# Varying a nanobody against a bacterial toxin

The target is a bacterial protein, the cytotoxic translational repressor of a toxin-antitoxin stability system, and the binder is a nanobody of 125 residues.

Starting nanobody: QVQLVESGGGLVQAGGSLRLSCAASGSSGYIVAMGWYRQAPGKQRELVAAITSNDYTDYADSVKGRFTISRGNAKNTVYLQMNSLSVEDTAVYYCAAYFLRSEHDDKPGYVKKYWGQGTQVTVSS

Target, possibly one domain of the full protein: MPFKIQPLNKKLKNGLTRLPQRVVDSLYALMSMIELMGPMRGDWPNYSKLARGVHHCHLKKGNPTYVAVWRECADGTVEVLYVGTHEKADYKKFM

Here is the predicted structure of the unmutated complex.
Amino acid sequence: MPFKIQPLNKKLKNGLTRLPQRVVDSLYALMSMIELMGPMRGDWPNYSKLARGVHHCHLKKGNPTYVAVWRECADGTVEVLYVGTHEKADYKKFM
Amino acid sequence: QVQLVESGGGLVQAGGSLRLSCAASGSSGYIVAMGWYRQAPGKQRELVAAITSNDYTDYADSVKGRFTISRGNAKNTVYLQMNSLSVEDTAVYYCAAYFLRSEHDDKPGYVKKYWGQGTQVTVSS
């Protein structure tokens, strides 16, 4: 079954205005692919699982590197937990 | 008002090939992803292939190595090249497109998804 991706929560959506447009575009492309084909995105740069059902990839490499983190929820939906720079990601929080 | 129009379906012998096309029209946003579903009689609709605006692709296991998804130069068109077709590929094939809406610089934008009406592919032995 394809996964339904949740809309970005208010905090994340408000934060998008501070991101480069290319990162925002890439995030929406990622979210669309997750909804179409599922949360396992090994086709994306630096994809890895951070924990059971918690996934990560790079949206844009460089200085700084931008990443996304998302998780599979108990109701079968997918939630984006973080989009921002690699340096500011609190990975402990996503576990 | 967005319309997705599929074409290229038809009747083909097993082992043959078909190329499906899907063209999107009617939106001021831009497409971040497109893909193909199929639905055979008595079965649930299944995802077949998808491609993003930055050219990442993925495929269902059942079609890997036989089907290829690609985008047209116009960015509003997607193709599905289907090779080595078998009877199990018989289905209605539907196009989907995900548009990032930015009509009045709605940053942060939102994505709206659309479906086509489908095109029949029939593989005979």

The nanobody sits along a helical stretch of the target, from D25 to M37. Its first binding loop, CDR1, meets target D25 and Y28, while its framework residues Y37 and L47 lie against target L36. CDR2 covers target M33 and M37 and reaches the target loop spanning R41 to P45. CDR3 touches the helix too, extending to target K13 and L16.

All structures here are predictions, and every effect on binding is judged by scoring their interfaces rather than by experiment. Residues are numbered sequentially along each chain, without an antibody scheme. Substitutions are always in the nanobody, and each variant is compared with its parent, the best design so far.

## 1. Y56N and K107S

With Y56N in CDR2 and K107S in CDR3, computed binding goes down. The parent's Y56 rests against target D43, W44 and P45, while its K107 has no steady partner. Losing the aromatic ring is a plausible cause, but the variant has no reliable pose, and the two substitutions cannot be separated.

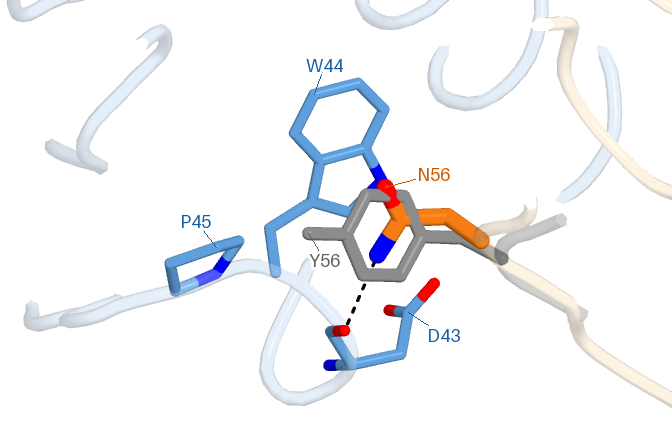
Y56N beside target D43, W44 and P45, with the old side chain in gray, the new one in orange and target residues in blue. Throughout, dashed lines are the polar contacts of just the one model drawn; the text follows the consensus of the predictions, so the two can differ.

## 2. Y56N and D58A

Pairing Y56N with D58A ranks worse than the parent. Binder D58 lies against target M33 and M37 and forms a salt bridge with target R41, although the like charge of target D43 is close by. Alanine removes the attraction along with any repulsion. The model cannot place this variant confidently, perhaps because CDR2 loses both a ring and a charge.

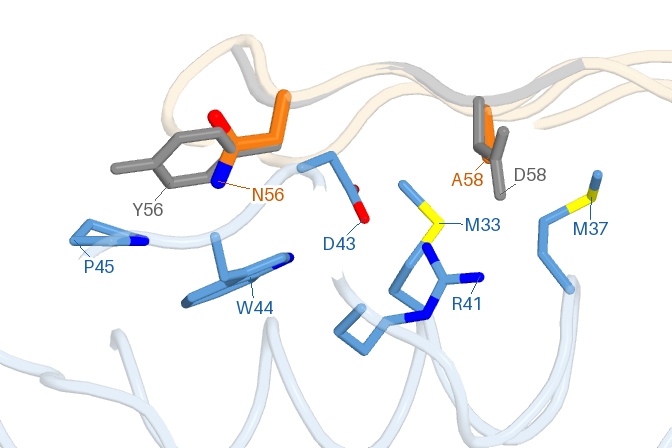
D58A and Y56N laid onto the parent's pose, with target M33, M37, R41, D43, W44 and P45.

## 3. D58M and K107Y

D58M and K107Y together bring a large predicted loss. Methionine might seem a good match for target M33 and M37, but it cannot form a salt bridge with target R41. No dependable pose emerges, so the effect of tyrosine at the previously unengaged binder position 107 is unknown.

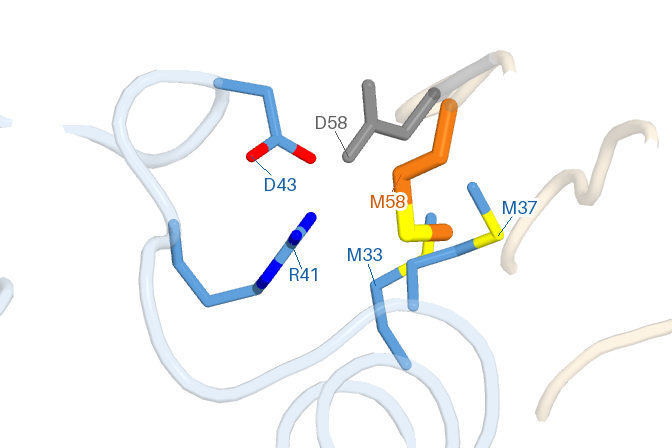
D58M laid onto the parent's pose, among target M33, M37, R41 and D43.

## 4. V32I

V32I, in CDR1, makes a much poorer predicted binder. The parent's valine touches the ring of target Y28, and isoleucine is only one carbon larger. This parent may accommodate the extra bulk badly, though the variant's placement is too uncertain to show a clash.

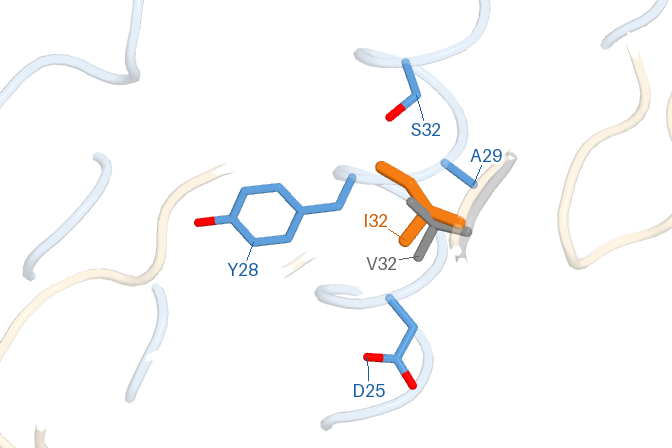
V32I laid onto the parent's pose, near target D25, Y28, A29 and S32.

## 5. V32I and D58A

The combination of V32I and D58A is inferior by the score. It enlarges the side chain facing target Y28 and removes the charge facing target R41. Without a trustworthy pose, the contacts cannot explain why the loss is milder than with V32I alone.

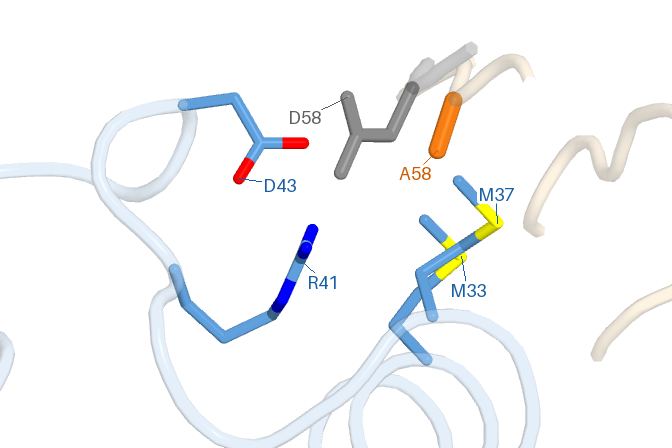
D58A with target M33, M37, R41 and D43.

## 6. P108L

With P108L in CDR3, computed binding goes up. Proline touches target K13 and L16, whereas leucine lies against target K13 and N14. Next door, binder G109 switches its backbone hydrogen bond from target Y28 to target K13, and binder Y98 loses contact with target E35.

Proline restricts the backbone, so replacing it may let the loop settle more comfortably. This variant becomes the parent.

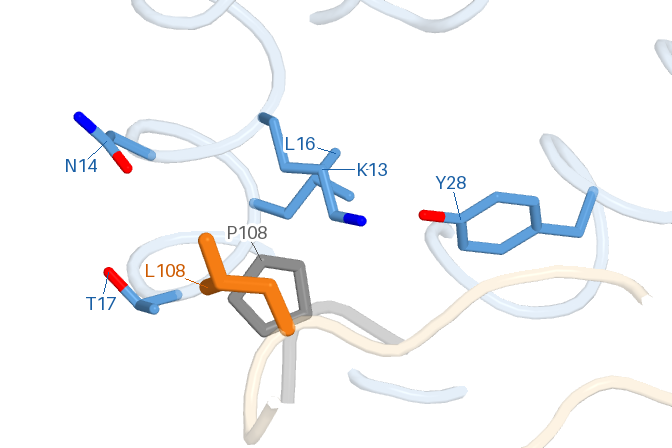
P108L with target K13, N14, L16, T17 and Y28.

## 7. D58A and L108N

Introducing D58A and L108N gives a variant that ranks far worse. It gives up both the aspartate paired with target R41 and the leucine beside target K13 and N14. Its position on the target is unresolved, and either substitution could be responsible.

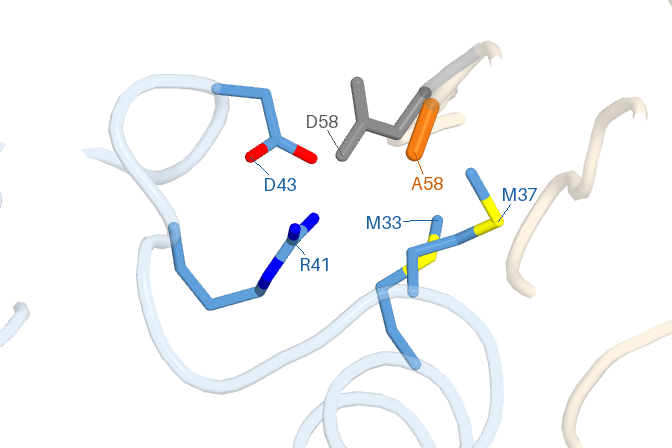
D58A laid onto the parent's pose, beside target M33, M37, R41 and D43.

## 8. D58Q

D58Q alone sends computed binding sharply down. Glutamine can still form hydrogen bonds, but it is longer than aspartate and uncharged. Although no convincing pose is found, the result suggests that polarity alone cannot replace the salt bridge to target R41.

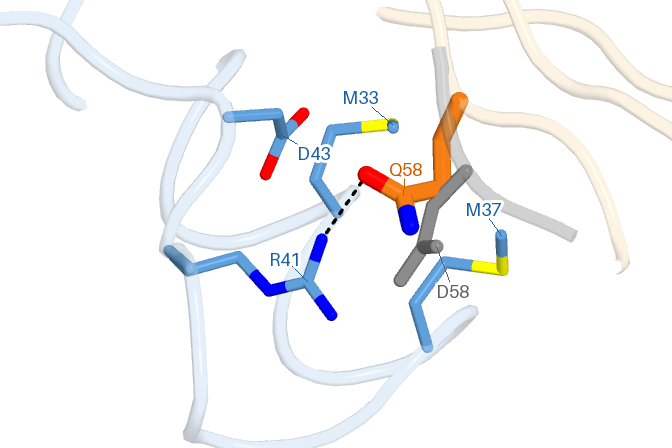
D58Q with target M33, M37, R41 and D43.

## 9. A50S

A50S, in CDR2, produces a large predicted loss. The alanine's methyl group nestles among target M33, L36 and M37, all hydrophobic. Serine would bring a hydroxyl into this patch, probably shedding water without finding a good hydrogen-bond partner. That remains an inference, since the variant cannot be placed reliably.

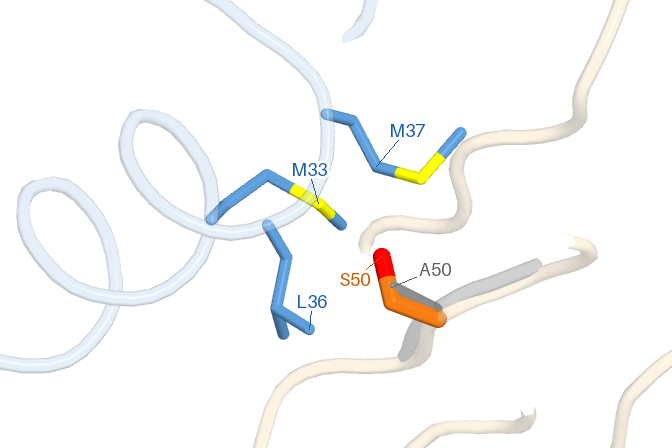
A50S laid onto the parent's pose, against target M33, L36 and M37.

## 10. T57A and L108N

T57A with L108N produces a large predicted gain. Binder position 57 only grazes target M33 and D43, before and after. Binder N108 gives up the leucine's contacts with target K13 and N14 and finds no steady replacement.

The pose shifts, however. Binder H104 now forms a hydrogen bond to the backbone of target I5 and rests on target P7. Binder V32 moves from target Y28 and A29 to target S32, and binder Y37 leaves target L36.

The gain may come from CDR3's new hold near the start of the target chain, but neither substitution can be credited alone. Both are carried into the new parent.

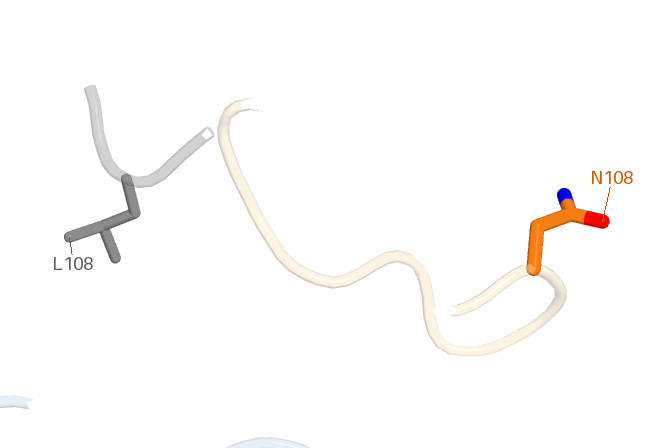
L108N with the old binder laid onto the new pose, where no target residue is close enough to be drawn.

## 11. D58A

On its own, D58A is far inferior by the score. In this parent, the aspartate touches target M37 and D43 and still pairs with target R41. Alanine sits against target M33 and M37, and binder D106 gains a backbone hydrogen bond to target K4. The lost salt bridge apparently outweighs both these contacts and any relief from the charge of target D43.

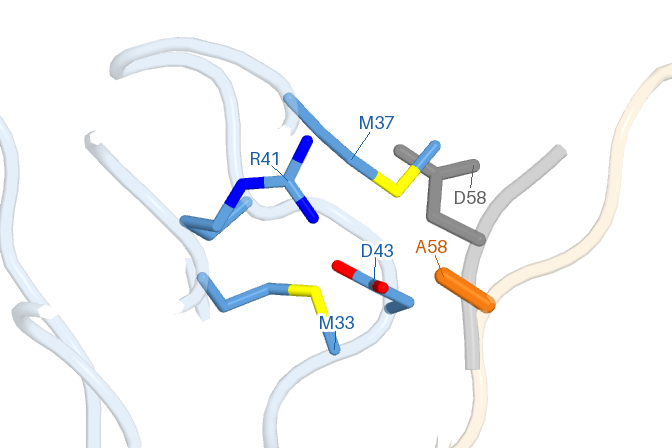
D58A among target M33, M37, R41 and D43.

## 12. Y56N

Y56N by itself ranks far worse. The parent's tyrosine lies against target W44 and P45. Asparagine still touches target W44 and adds a hydrogen bond to the backbone of target D43, but it loses target P45, while binder L47 loses target L36. A broad ring seems to suit this tryptophan and proline surface better than a small amide does.

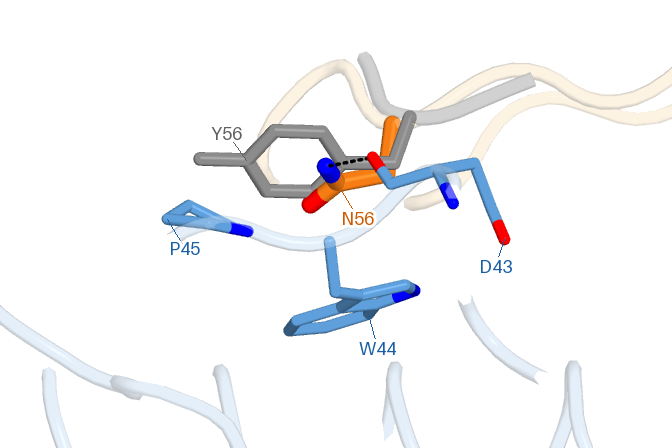
Y56N with target D43, W44 and P45.

## 13. V32I

Made in the current parent, V32I leaves computed binding about the same. Valine touches target S32, and isoleucine extends that contact to target Y28 and A29 without a clear benefit. The same substitution is costly in the starting design, so the shifted pose may offer more room. The parent keeps its valine.

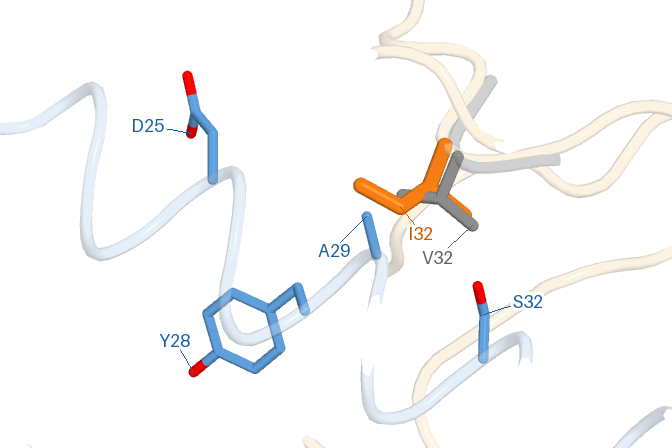
V32I with target D25, Y28, A29 and S32.

## 14. S102Y

S102Y, in CDR3, ranks about level with the parent. Serine has no steady partner, whereas tyrosine forms hydrogen bonds with target Q21 and D25 and lies against target V24 and Y28.

The pose shifts as well. Binder Y37 and A50 pick up target L36, binder V32 trades target S32 for A29, and binder H104 lets go of target I5 and P7. The gains and losses appear to cancel, and the substitution is not kept.

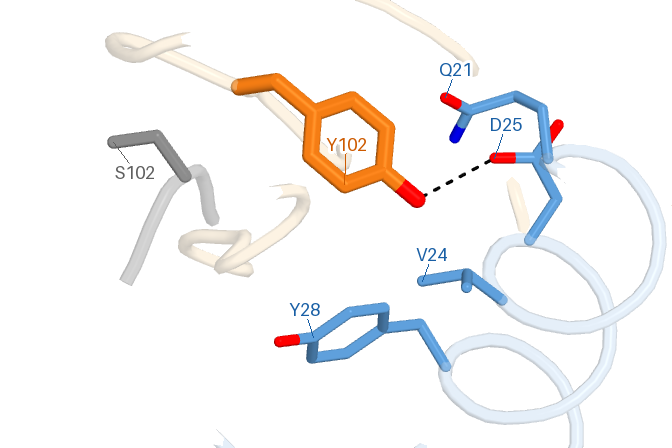
S102Y with the old binder laid onto the new pose, near target Q21, V24, D25 and Y28.

## 15. D58V

D58V yields a much poorer predicted binder. Valine is close to aspartate in size and could suit target M37, but it offers target R41 no opposite charge. The model reaches no firm pose, and the missing salt bridge is again the likely cause.

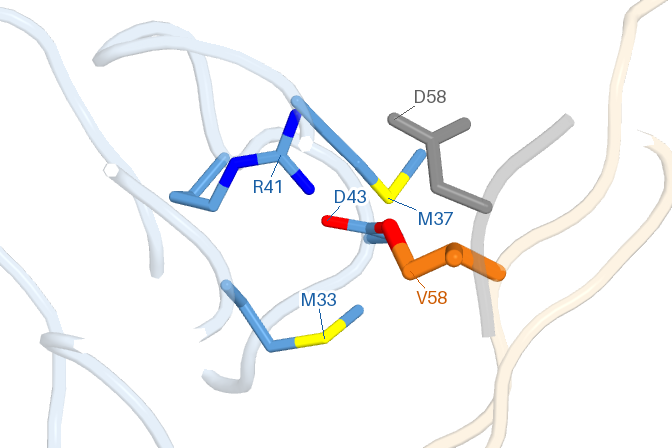
D58V with target M33, M37, R41 and D43.

## 16. V32I and G109P

Combining V32I with G109P gives a predicted loss. Binder position 32 moves from target S32 to target Y28 and A29. Binder G109 only brushes target E35, while the proline contacts target L16 and Y28, and binder Y37 regains target L36.

However, binder H104 loses target I5 and P7, and binder Y110 also loses target P7. Since V32I alone is neutral in this parent, the likely culprit is proline, alone or in combination, perhaps by stiffening CDR3 into a less suitable shape.

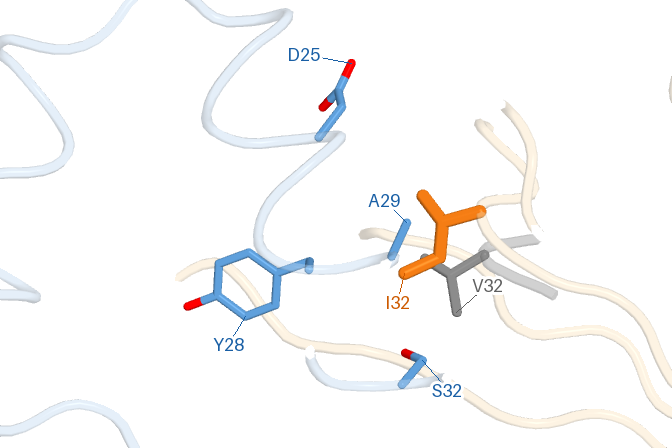
V32I beside target D25, Y28, A29 and S32.

## The final design

The best design is variant 10, which ranks far better than the start. It carries T57A and P108N, the latter reached by way of leucine. Its interface is predicted with moderate confidence.

Final nanobody: QVQLVESGGGLVQAGGSLRLSCAASGSSGYIVAMGWYRQAPGKQRELVAAITSNDYADYADSVKGRFTISRGNAKNTVYLQMNSLSVEDTAVYYCAAYFLRSEHDDKNGYVKKYWGQGTQVTVSS

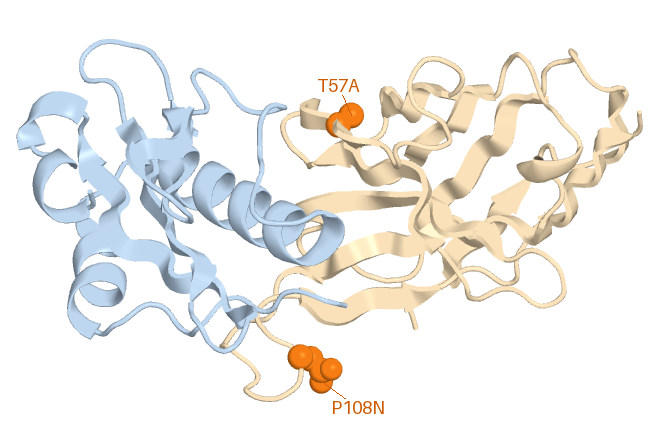
The whole final complex, with the target in pale blue, the binder in pale orange and the side chains that differ from the start as orange spheres.

## What this target wants from a binder

The predictions favor three features in CDR2: an aspartate at 58 to pair with target R41, an aromatic ring at 56 against target W44 and P45, and a small nonpolar side chain at 50 beside target M33. Every variant that replaces D58 ranks worse, as do those with asparagine at 56 or serine at 50, so these are changes to avoid.

In CDR3, the best model engages the target's N-terminal loop. Binder H104 holds target I5 and P7, and binder K107 makes a backbone hydrogen bond to target K4. Binder Y110 lies against target I5, P7, Y28 and M31 and forms a hydrogen bond to the backbone of target L8. Neither H104 nor Y110 is varied, so their importance is inferred from contacts. The predictions also lean against proline at binder positions 108 and 109.

Valine is the safer choice at binder position 32, where tolerance for isoleucine depends on the parent. As S102Y suggests, new contacts need not bring a predicted gain when they displace existing ones.